# Side-chain swaps in a minibinder against a PsbP C-terminal domain-containing protein

The target was a bacterial PsbP C-terminal domain-containing protein.

Target sequence: MVTLSAASAAMAQGWRTYSAPDYGFSMLVPDDTKITTKEFGSGWGGLVGDSDGVRVIGIAKLGAPEEAREIEAFGVDVTGIPAGRWTQIDSGSGQGWSWYRTVRAQDGGRLVFGGYGVGKRGSYLLILITTPEVFNAYRPDFDKWYNSIRLN

Starting binder sequence: SEIYKKLSPRAQIAVFVLGFTEEEARRLLEEEERNGVSPAGSDAPLSPETVELIRRLLEERQRRARQ

The predicted pose of the binder on its target:
Amino acid sequence: MVTLSAASAAMAQGWRTYSAPDYGFSMLVPDDTKITTKEFGSGWGGLVGDSDGVRVIGIAKLGAPEEAREIEAFGVDVTGIPAGRWTQIDSGSGQGWSWYRTVRAQDGGRLVFGGYGVGKRGSYLLILITTPEVFNAYRPDFDKWYNSIRLN
Amino acid sequence: SEIYKKLSPRAQIAVFVLGFTEEEARRLLEEEERNGVSPAGSDAPLSPETVELIRRLLEERQRRARQ
Repeated sequence: MVTLSAASAAMAQGWRTYSAPDYGFSMLVPDDTKITTKEFGSGWGGLVGDSDGVRVIGIAKLGAPEEAREIEAFGVDVTGIPAGRWTQIDSGSGQGWSWYRTVRAQDGGRLVFGGYGVGKRGSYLLILITTPEVFNAYRPDFDKWYNSIRLN
Repeated sequence: SEIYKKLSPRAQIAVFVLGFTEEEARRLLEEEERNGVSPAGSDAPLSPETVELIRRLLEERQRRARQ
């Protein structure tokens, strides 16, 4: 018996560019991603995107660069995942980042993957939340998403 | 929505990105009030107690989803 798994169907989906010009970034998202945004004042903006078992979270703070420790603390605040559960898996610069760190975290059944850092216009935390099972099944798609991020 | 407006900025962001219900937001507000956090407060990090409450709320959500 041959069945098309949900994983196979998800990999067949197209991708589209999502742009947040007011906050100076863009990224690819699956075509069916439902995106909601909100402004919190004082230069803070937020984004949530939902697609098939994955939630993308984007948080930006326009203005003077935040220290890495401050952005890390913010990641803890908005995910509830304790600092000890986070791992830095890469770092660098480019694609508009003055510097970035690539991170992963896991707490219970939730897995976080993404990055944070600083660009010309401010500080950013761009992560996704999913399960270990989905992450392992779709790793190339998550790498594509992460590598598509451009700060402008 | 009345609850949301009383939360600190960091807690408002958490409610938004985590998709917390009004009841979950109310529990966060009670915790912030217990800790003396002003609704018009600064861009300060959440207290450890509030972060632990967020973690617990997510665990409760996960348990409901599994049953």

All structures and changes in binding were predicted by computation, and none was checked by measurement.

## Candidate 1: p.Arg55Lys

Binder Arg55, in helix 4, rested on target Pro82 and formed a salt bridge with target Asp107, near the like charge of target Arg85. What lysine produced was weaker predicted binding than that of the template, the best design so far, which remained the starting binder.

Lys55 only grazed target Gly80 and Pro82, and the salt bridge was gone. Arginine's longer reach and broad guanidinium group probably mattered more than positive charge alone.

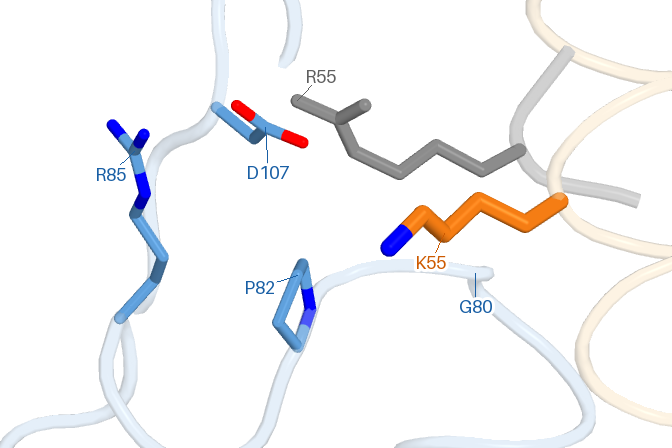
The p.Arg55Lys swap, with the old side chain gray, the new one orange, and target Gly80, Pro82, Arg85 and Asp107 blue. The close-ups each come from a single predicted structure, whose polar contacts are dashed; the text goes by what most predictions agree on, which may be fewer bonds.

## Candidate 2: p.Pro9Thr

Binder Pro9, in helix 2, had no lasting contact with the target. The predicted binding outcome for threonine, compared with the template, was a gain, and the swap was carried forward.

Thr9 lay against target Trp44, and binder Val17 now reached target Ile59. The added packing may explain the gain, as may relief from proline's backbone constraint.

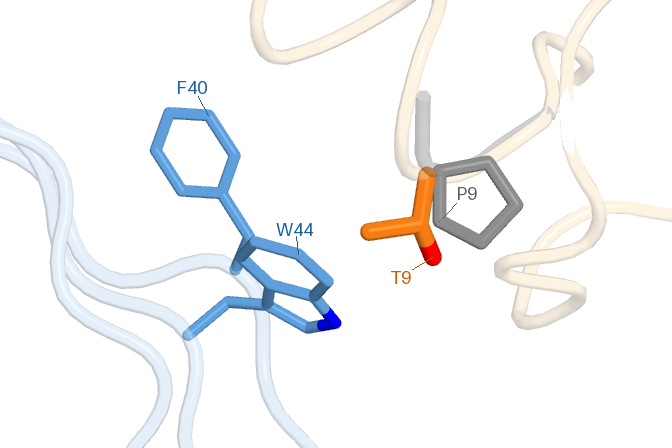
The p.Pro9Thr swap beside target Phe40 and Trp44.

## Candidate 3: p.Thr9Gln/p.Arg10Glu/p.Phe16Tyr/p.Gly19Ala

Binder Thr9 touched target Trp44, while binder Arg10 met target Phe74 and paired with target Asp77. Binder Phe16 covered target strand residues Thr36 to Lys38, Phe40 and Gly46 to Val48, and binder Gly19, in a loop, brushed target Arg55. Applied together, the swaps were predicted to be highly detrimental to binding, and the template stood.

No reliable bound arrangement emerged. Glutamate may have repelled target Asp77, or tyrosine's hydroxyl may have crowded the strands, but no single swap could be blamed.

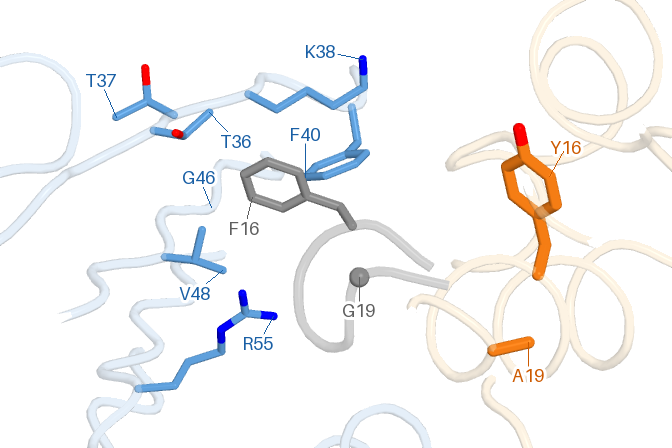
The p.Phe16Tyr/p.Gly19Ala swaps overlaid on the template's pose, with target Lys38, Phe40, Val48 and Arg55.

## Candidate 4: p.Leu58Gly

Binder Leu58, in helix 4, leaned on target Arg110. In silico, glycine raised the expected affinity greatly, and this candidate became the template.

Gly58 hardly reached target Arg110, yet binder Ala14, Leu18 and Val51 gained packing against target Val78, Thr79 and Asp77, respectively. Glycine usually costs a helix stability, but here removing a side chain plausibly let the binder settle against the target's helix.

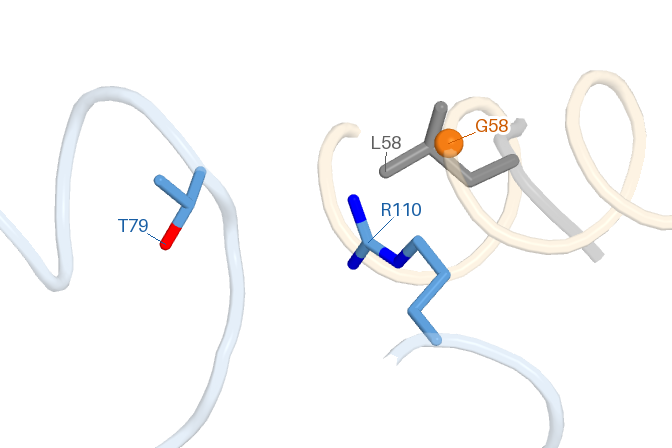
The p.Leu58Gly swap near target Thr79 and Arg110.

## Candidate 5: p.Lys6Ala/p.Val17Ile/p.Gln62Phe/p.Arg66Gln

Binder Lys6, in helix 1, had no stable target contact. Binder Val17 touched target Ile57 and Ile59 and made a backbone hydrogen bond to target Arg55. In helix 4, binder Gln62 met target Arg110, and binder Arg66 met target Thr131 and paired with target Glu133. What the swaps produced was tighter predicted binding, and all four entered the template.

Ile17 added target Val48 and Val78 to its contacts, and Phe62 spread across target Gly109, Arg110 and Ile129 to Thr131. Gln66 kept its packing without the salt bridge, and Ala6 stayed out of contact. Greater nonpolar burial was a likely cause, although no swap was tested alone.

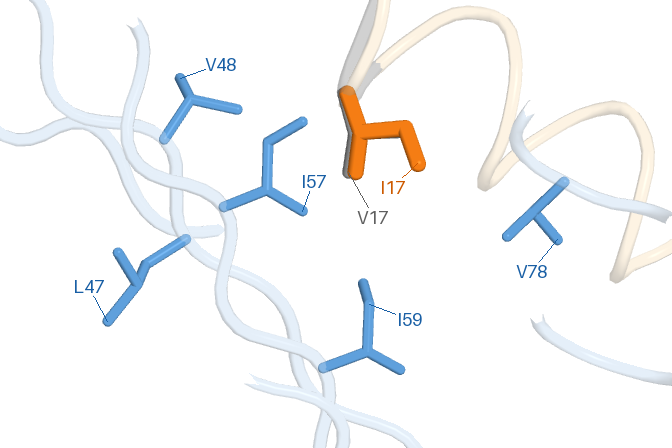
The p.Val17Ile swap among target Val48, Ile57, Ile59 and Val78.

## Candidate 6: p.Phe16Val/p.Ile17Leu/p.Val51Phe/p.Glu59Arg

Binder Phe16 and Ile17 lay on the target's strands. In helix 4, binder Val51 touched target Asp77 and Gly80, and binder Glu59 engaged target Gly108 to Arg110. The predicted binding outcome, relative to the template, was a loss, and the swaps were dropped.

Val16 retained only target Lys38 and Phe40, Leu17 lost target Val48, and Arg59 kept only target Gly108, although Phe51 widened its contacts. Reduced coverage of the strands was a plausible cause, inseparable here from the other changes.

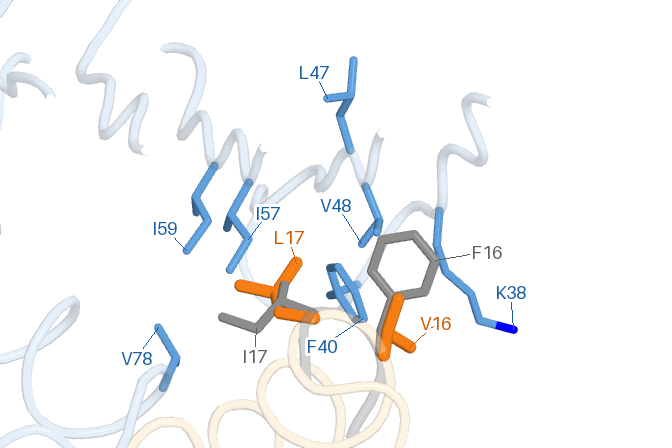
The p.Phe16Val/p.Ile17Leu swaps with target Lys38, Phe40, Val48, Ile57 and Ile59.

## Candidate 7: p.Arg10His

Binder Arg10 lay along Phe74 and Asp77 of the target's helix, forming a salt bridge with the latter. Applied to this binder, histidine was predicted to be neutral for binding, so the template kept arginine.

His10 still touched target Phe74 and hydrogen-bonded to target Asp77. Packing plus a polar partner for the carboxylate apparently sufficed.

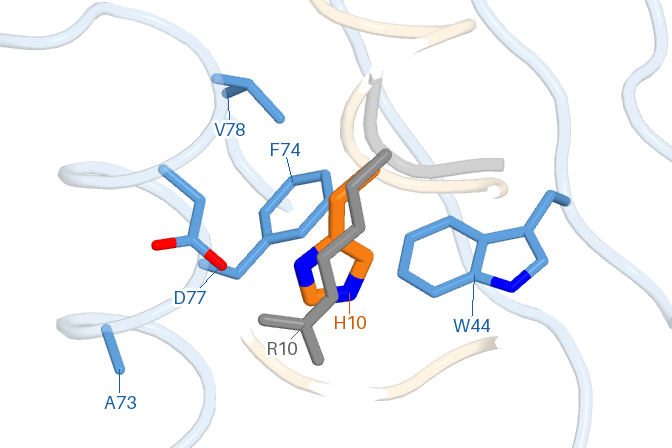
The p.Arg10His swap beside target Phe74 and Asp77.

## Candidate 8: p.Glu59Ile

Binder Glu59 touched target Gly108, hydrogen-bonded to the backbone of target Gly109 and formed a salt bridge with target Arg110. In silico, isoleucine left the expected affinity about the same and was not adopted.

Ile59 kept only the packing. The polar bonds may have been worth little because water competes for such partners.

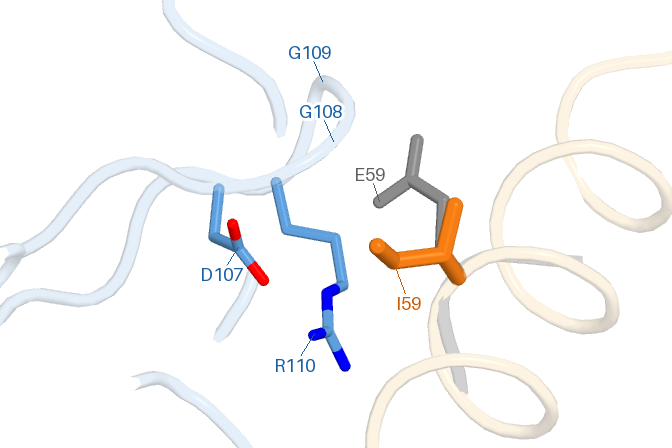
The p.Glu59Ile swap near target Gly108, Gly109 and Arg110.

## Candidate 9: p.Leu18Phe

Binder Leu18, in helix 2, rested on target Thr79. What phenylalanine produced was essentially unaltered predicted binding, and the template stood.

Phe18 touched the same residue, so the ring seemed to find nothing more to cover. Binder Glu59 lost its polar bonds and binder Phe62 lost target Gly109, without evident net cost.

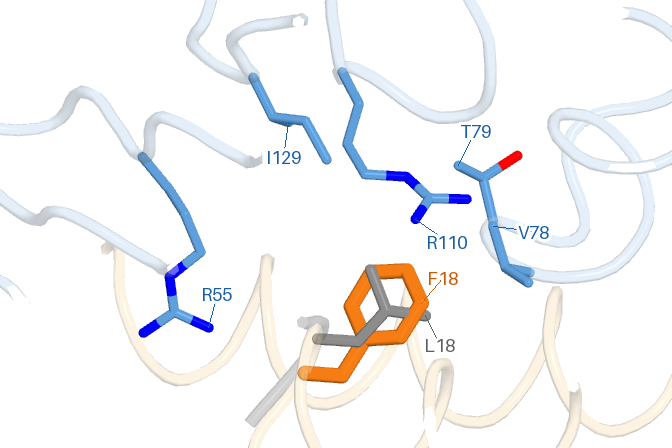
The p.Leu18Phe swap with target Arg55, Val78 and Thr79.

## Candidate 10: p.Arg10Lys/p.Leu46Trp/p.Gly58Tyr/p.Gln66Arg

Binder Arg10 paired with target Asp77, which binder loop residue Leu46 held through packing and a backbone hydrogen bond. Binder Gly58 skimmed target Arg110, and binder Gln66 touched target Thr131. Against the template, the predicted binding outcome was a large loss, and nothing was carried forward.

Lys10 and Trp46 preserved the old contacts, Tyr58 pressed on target Arg110, and Arg66 had no lasting partner. Binder Ile13 lost target Val78, and binder Val51 lost target Asp77. Renewed bulk at binder position 58 may have shifted the fit, though the other swaps could have contributed.

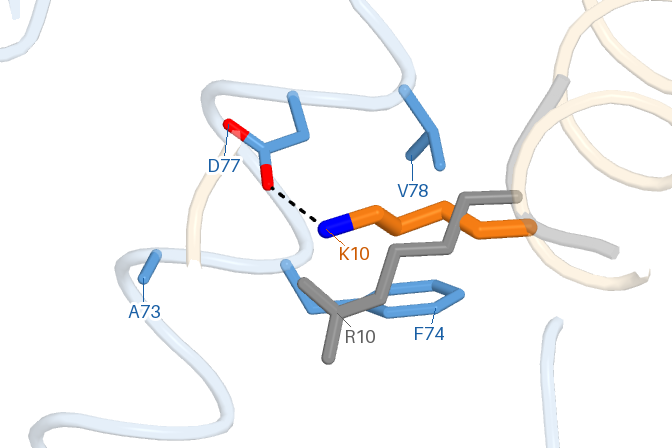
The p.Arg10Lys swap beside target Phe74, Asp77 and Val78.

## Candidate 11: p.Gln12Leu/p.Leu46Thr/p.Val51Leu/p.Ile54Asp

Binder Gln12 touched target Phe40, while binder Leu46, Val51 and Ile54 together covered target Asp77, Thr79 and Gly80. Applied to the template, the swaps were predicted to be strongly detrimental to binding and were discarded.

The binder could not be placed with confidence, leaving no contacts to interpret. One possibility was the cost of burying a charged aspartate where isoleucine had packed.

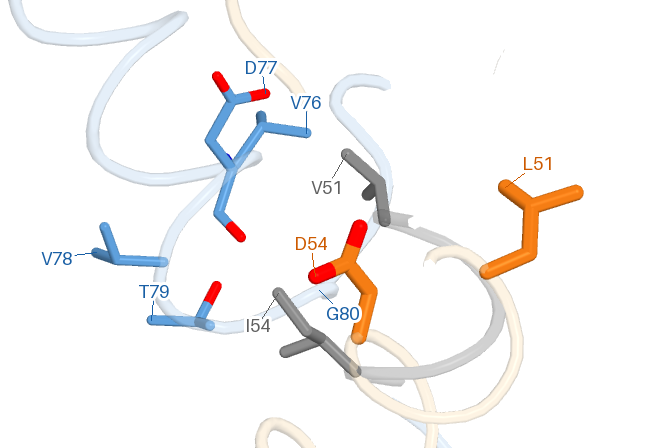
The p.Val51Leu/p.Ile54Asp swaps overlaid on the template's pose, with target Val76 to Gly80.

## Candidate 12: p.Ile17Phe/p.Gly19Trp/p.Gly58Glu/p.Ala65Val

Binder Ile17 sat among target Val48, Ile57, Ile59 and Val78. Binder Gly19 and Gly58 grazed target Arg55 and Arg110, respectively, and binder Ala65 had no regular partner. In silico, the swaps lowered the expected affinity sharply, and the template was retained.

Phe17 lost target Val48 while gaining target Gly58, and binder Ile54 lost target Thr79. Trp19 covered target Val48, Asp50 and Arg55, Glu58 paired with target Arg55 and pressed on target Arg110, and Val65 remained free. Added bulk probably disturbed the fit more than the new contacts repaid.

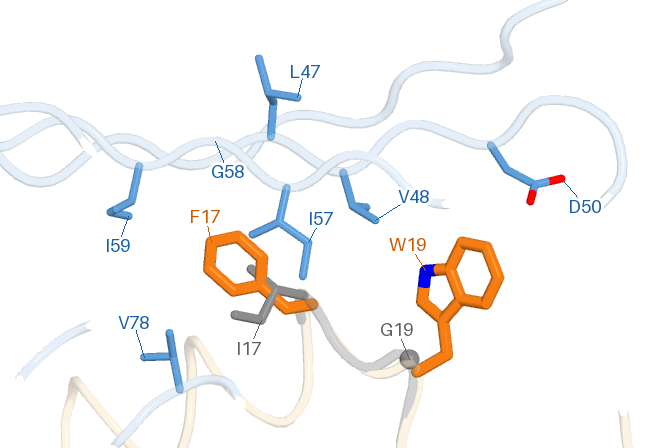
The p.Ile17Phe/p.Gly19Trp swaps with target Val48, Asp50, Ile57 and Ile59.

## Candidate 13: p.Leu18Ala

Binder Leu18 lay against target Thr79. What alanine produced was practically unchanged predicted binding, so leucine stayed.

Ala18 gave up that packing and made a backbone hydrogen bond to target Arg55. Since alanine and phenylalanine were both tolerated, side-chain size seemed unimportant here.

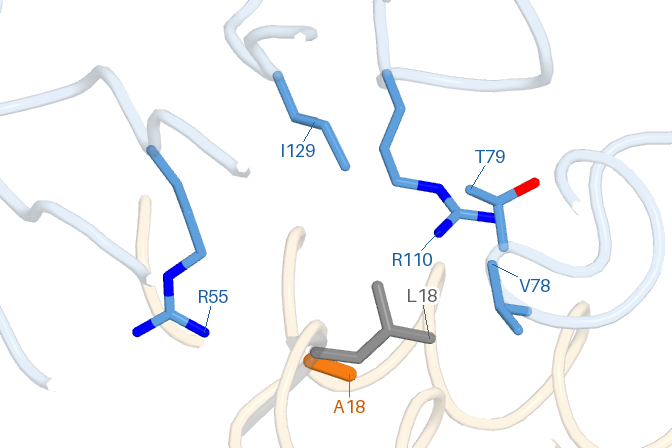
The p.Leu18Ala swap near target Arg55, Val78 and Thr79.

## Candidate 14: p.Leu57Gln

Binder Leu57, in helix 4, made no persistent target contact. The predicted binding outcome for glutamine was a wash against the template, which was kept.

Gln57 found no partner either, as would be expected outside the interface.

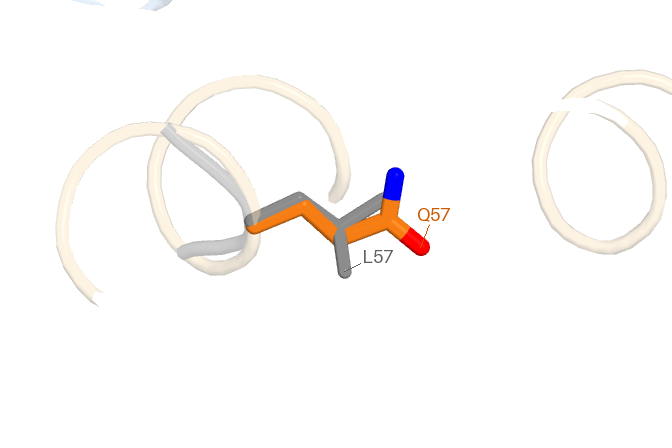
The p.Leu57Gln swap, with no target residue near enough to draw.

## Candidate 15: p.Val51Leu/p.Gly58Asp/p.Ala65Glu/p.Gln66Arg

Binder Val51 touched target Asp77 and Gly80, binder Gly58 brushed target Arg110, and binder Gln66 met target Thr131, while binder Ala65 lacked a partner. Applied together, the swaps were predicted to be very detrimental to binding, and none was kept.

Leu51 traded target Gly80 for Val76, and neither Glu65 nor Arg66 held the target. Asp58 formed a salt bridge with target Arg110, but binder Ile54 and Glu59 lost contacts. A side chain at binder position 58 was again a suspect, though not isolated.

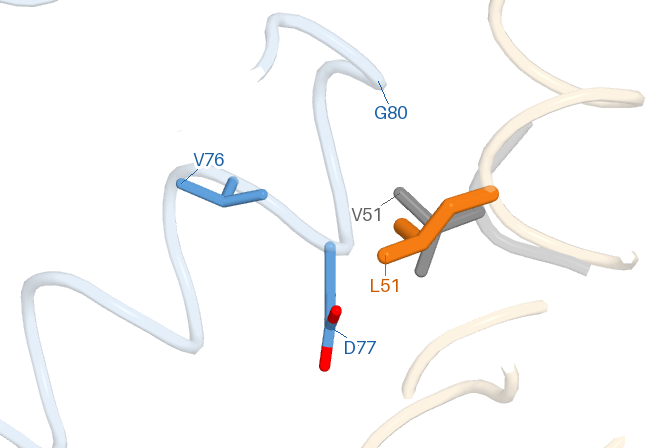
The p.Val51Leu swap beside target Val76, Asp77 and Gly80.

## Candidate 16: p.Glu59Asp

Binder Glu59 engaged target Gly108, Gly109 and Arg110. In silico, aspartate did not appreciably alter the expected affinity, and the template stood.

The shorter Asp59 made only glancing contacts, further suggesting that glutamate's bonds were dispensable.

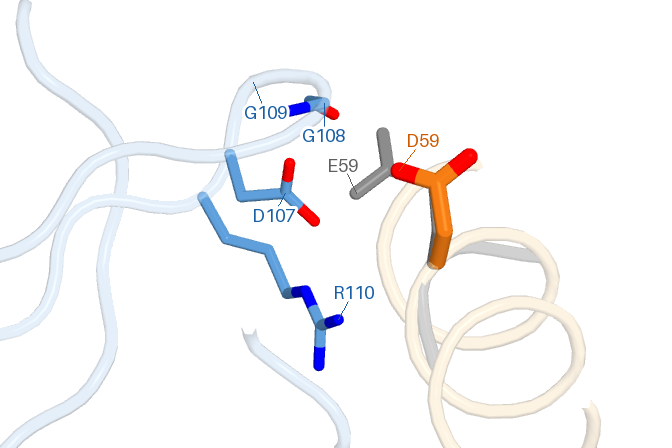
The p.Glu59Asp swap with target Asp107 to Arg110.

## Candidate 17: p.Ile13Tyr

Binder Ile13, in helix 2, nestled among target Phe40, Trp44, Ile59, Phe74 and Val78. What tyrosine produced was weaker predicted binding, so isoleucine remained.

Tyr13 kept those neighbors, added target Gly45 and Gly46, and hydrogen-bonded to the backbone of the former, but binder Ile17 lost target Ile59. The larger, more polar side chain probably suited this hydrophobic pocket less well.

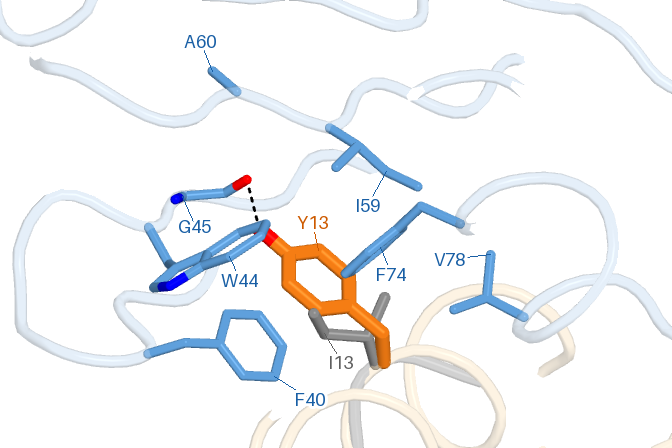
The p.Ile13Tyr swap among target Phe40, Trp44, Gly45, Ile59 and Phe74.

## Candidate 18: p.Gly58Gln

Binder Gly58 scarcely reached target Arg110. The predicted binding outcome for glutamine, compared with the template, was a loss, and glycine stayed.

Gln58 leaned on target Arg110, while binder Ile54 lost target Thr79 and binder Glu59 lost target Gly108 and Gly109. This single swap supported the inference that a side chain here obstructed packing elsewhere.

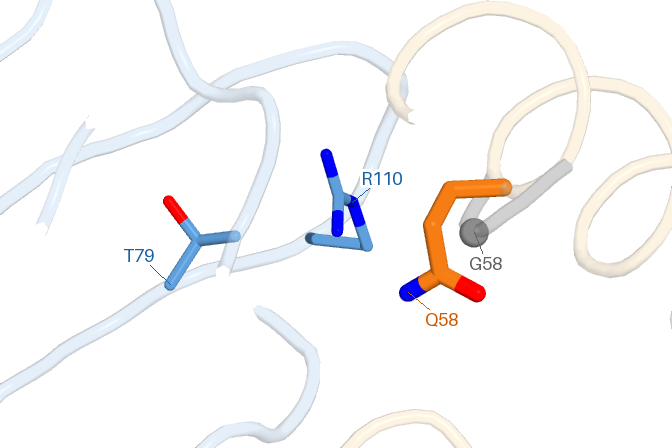
The p.Gly58Gln swap near target Thr79 and Arg110.

## Candidate 19: p.Glu59Tyr

Binder Glu59 rested on target Gly108 and bonded to target Gly109 and Arg110. Applied to this binder, tyrosine was predicted to be neutral for binding and was not adopted.

Tyr59 merely brushed those residues, consistent with a position that contributed little.

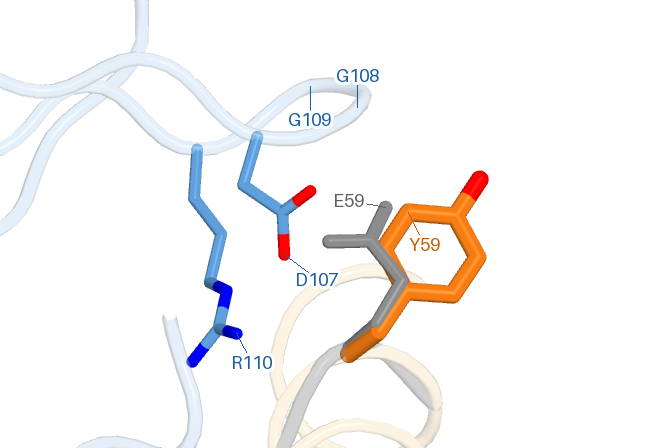
The p.Glu59Tyr swap beside target Asp107 to Arg110.

## The design carrying p.Lys6Ala/p.Pro9Thr/p.Val17Ile/p.Leu58Gly/p.Gln62Phe/p.Arg66Gln

Candidate 5 was the best design overall, with a confidently modelled interface and far better predicted binding than the starting binder.

Final binder sequence: SEIYKALSTRAQIAVFILGFTEEEARRLLEEEERNGVSPAGSDAPLSPETVELIRRLGEERFRRAQQ

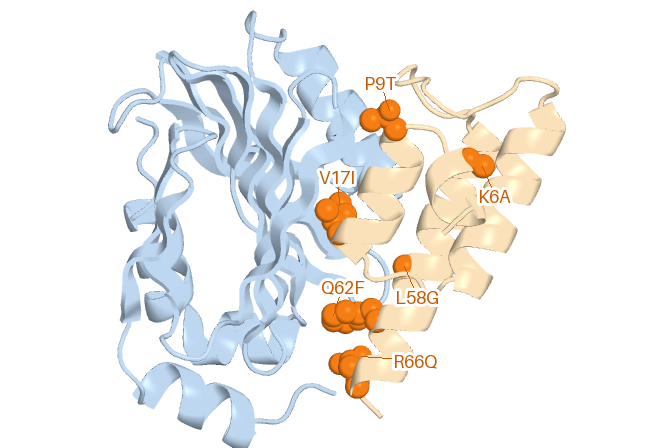
The whole final complex, with the target pale blue, the binder pale orange and side chains that differ from the start as orange spheres.

The predictions favored a hydrophobic face on binder helix 2: Ile13 in the pocket between the target's strands and helix, Phe16 across the strands, and Ile17 beside them. At its edge, they preferred binder Thr9 to proline near target Trp44, and accepted arginine or histidine at binder position 10 as a partner for target Asp77.

On binder helix 4, they favored Arg55 reaching target Asp107 and, especially, glycine at position 58. Nonpolar binder Val51 and Ile54 and aromatic Phe62 completed that face, although they, like Phe16 and Ile17, were varied only in groups. Binder positions 18, 57 and 59 tolerated every single swap tried.

The predictions disfavored tyrosine at binder position 13, lysine at 55 and every design with a side chain at 58. Extra contacts, even hydrogen bonds and salt bridges, tended not to improve predicted binding when they came at the expense of neighboring packing.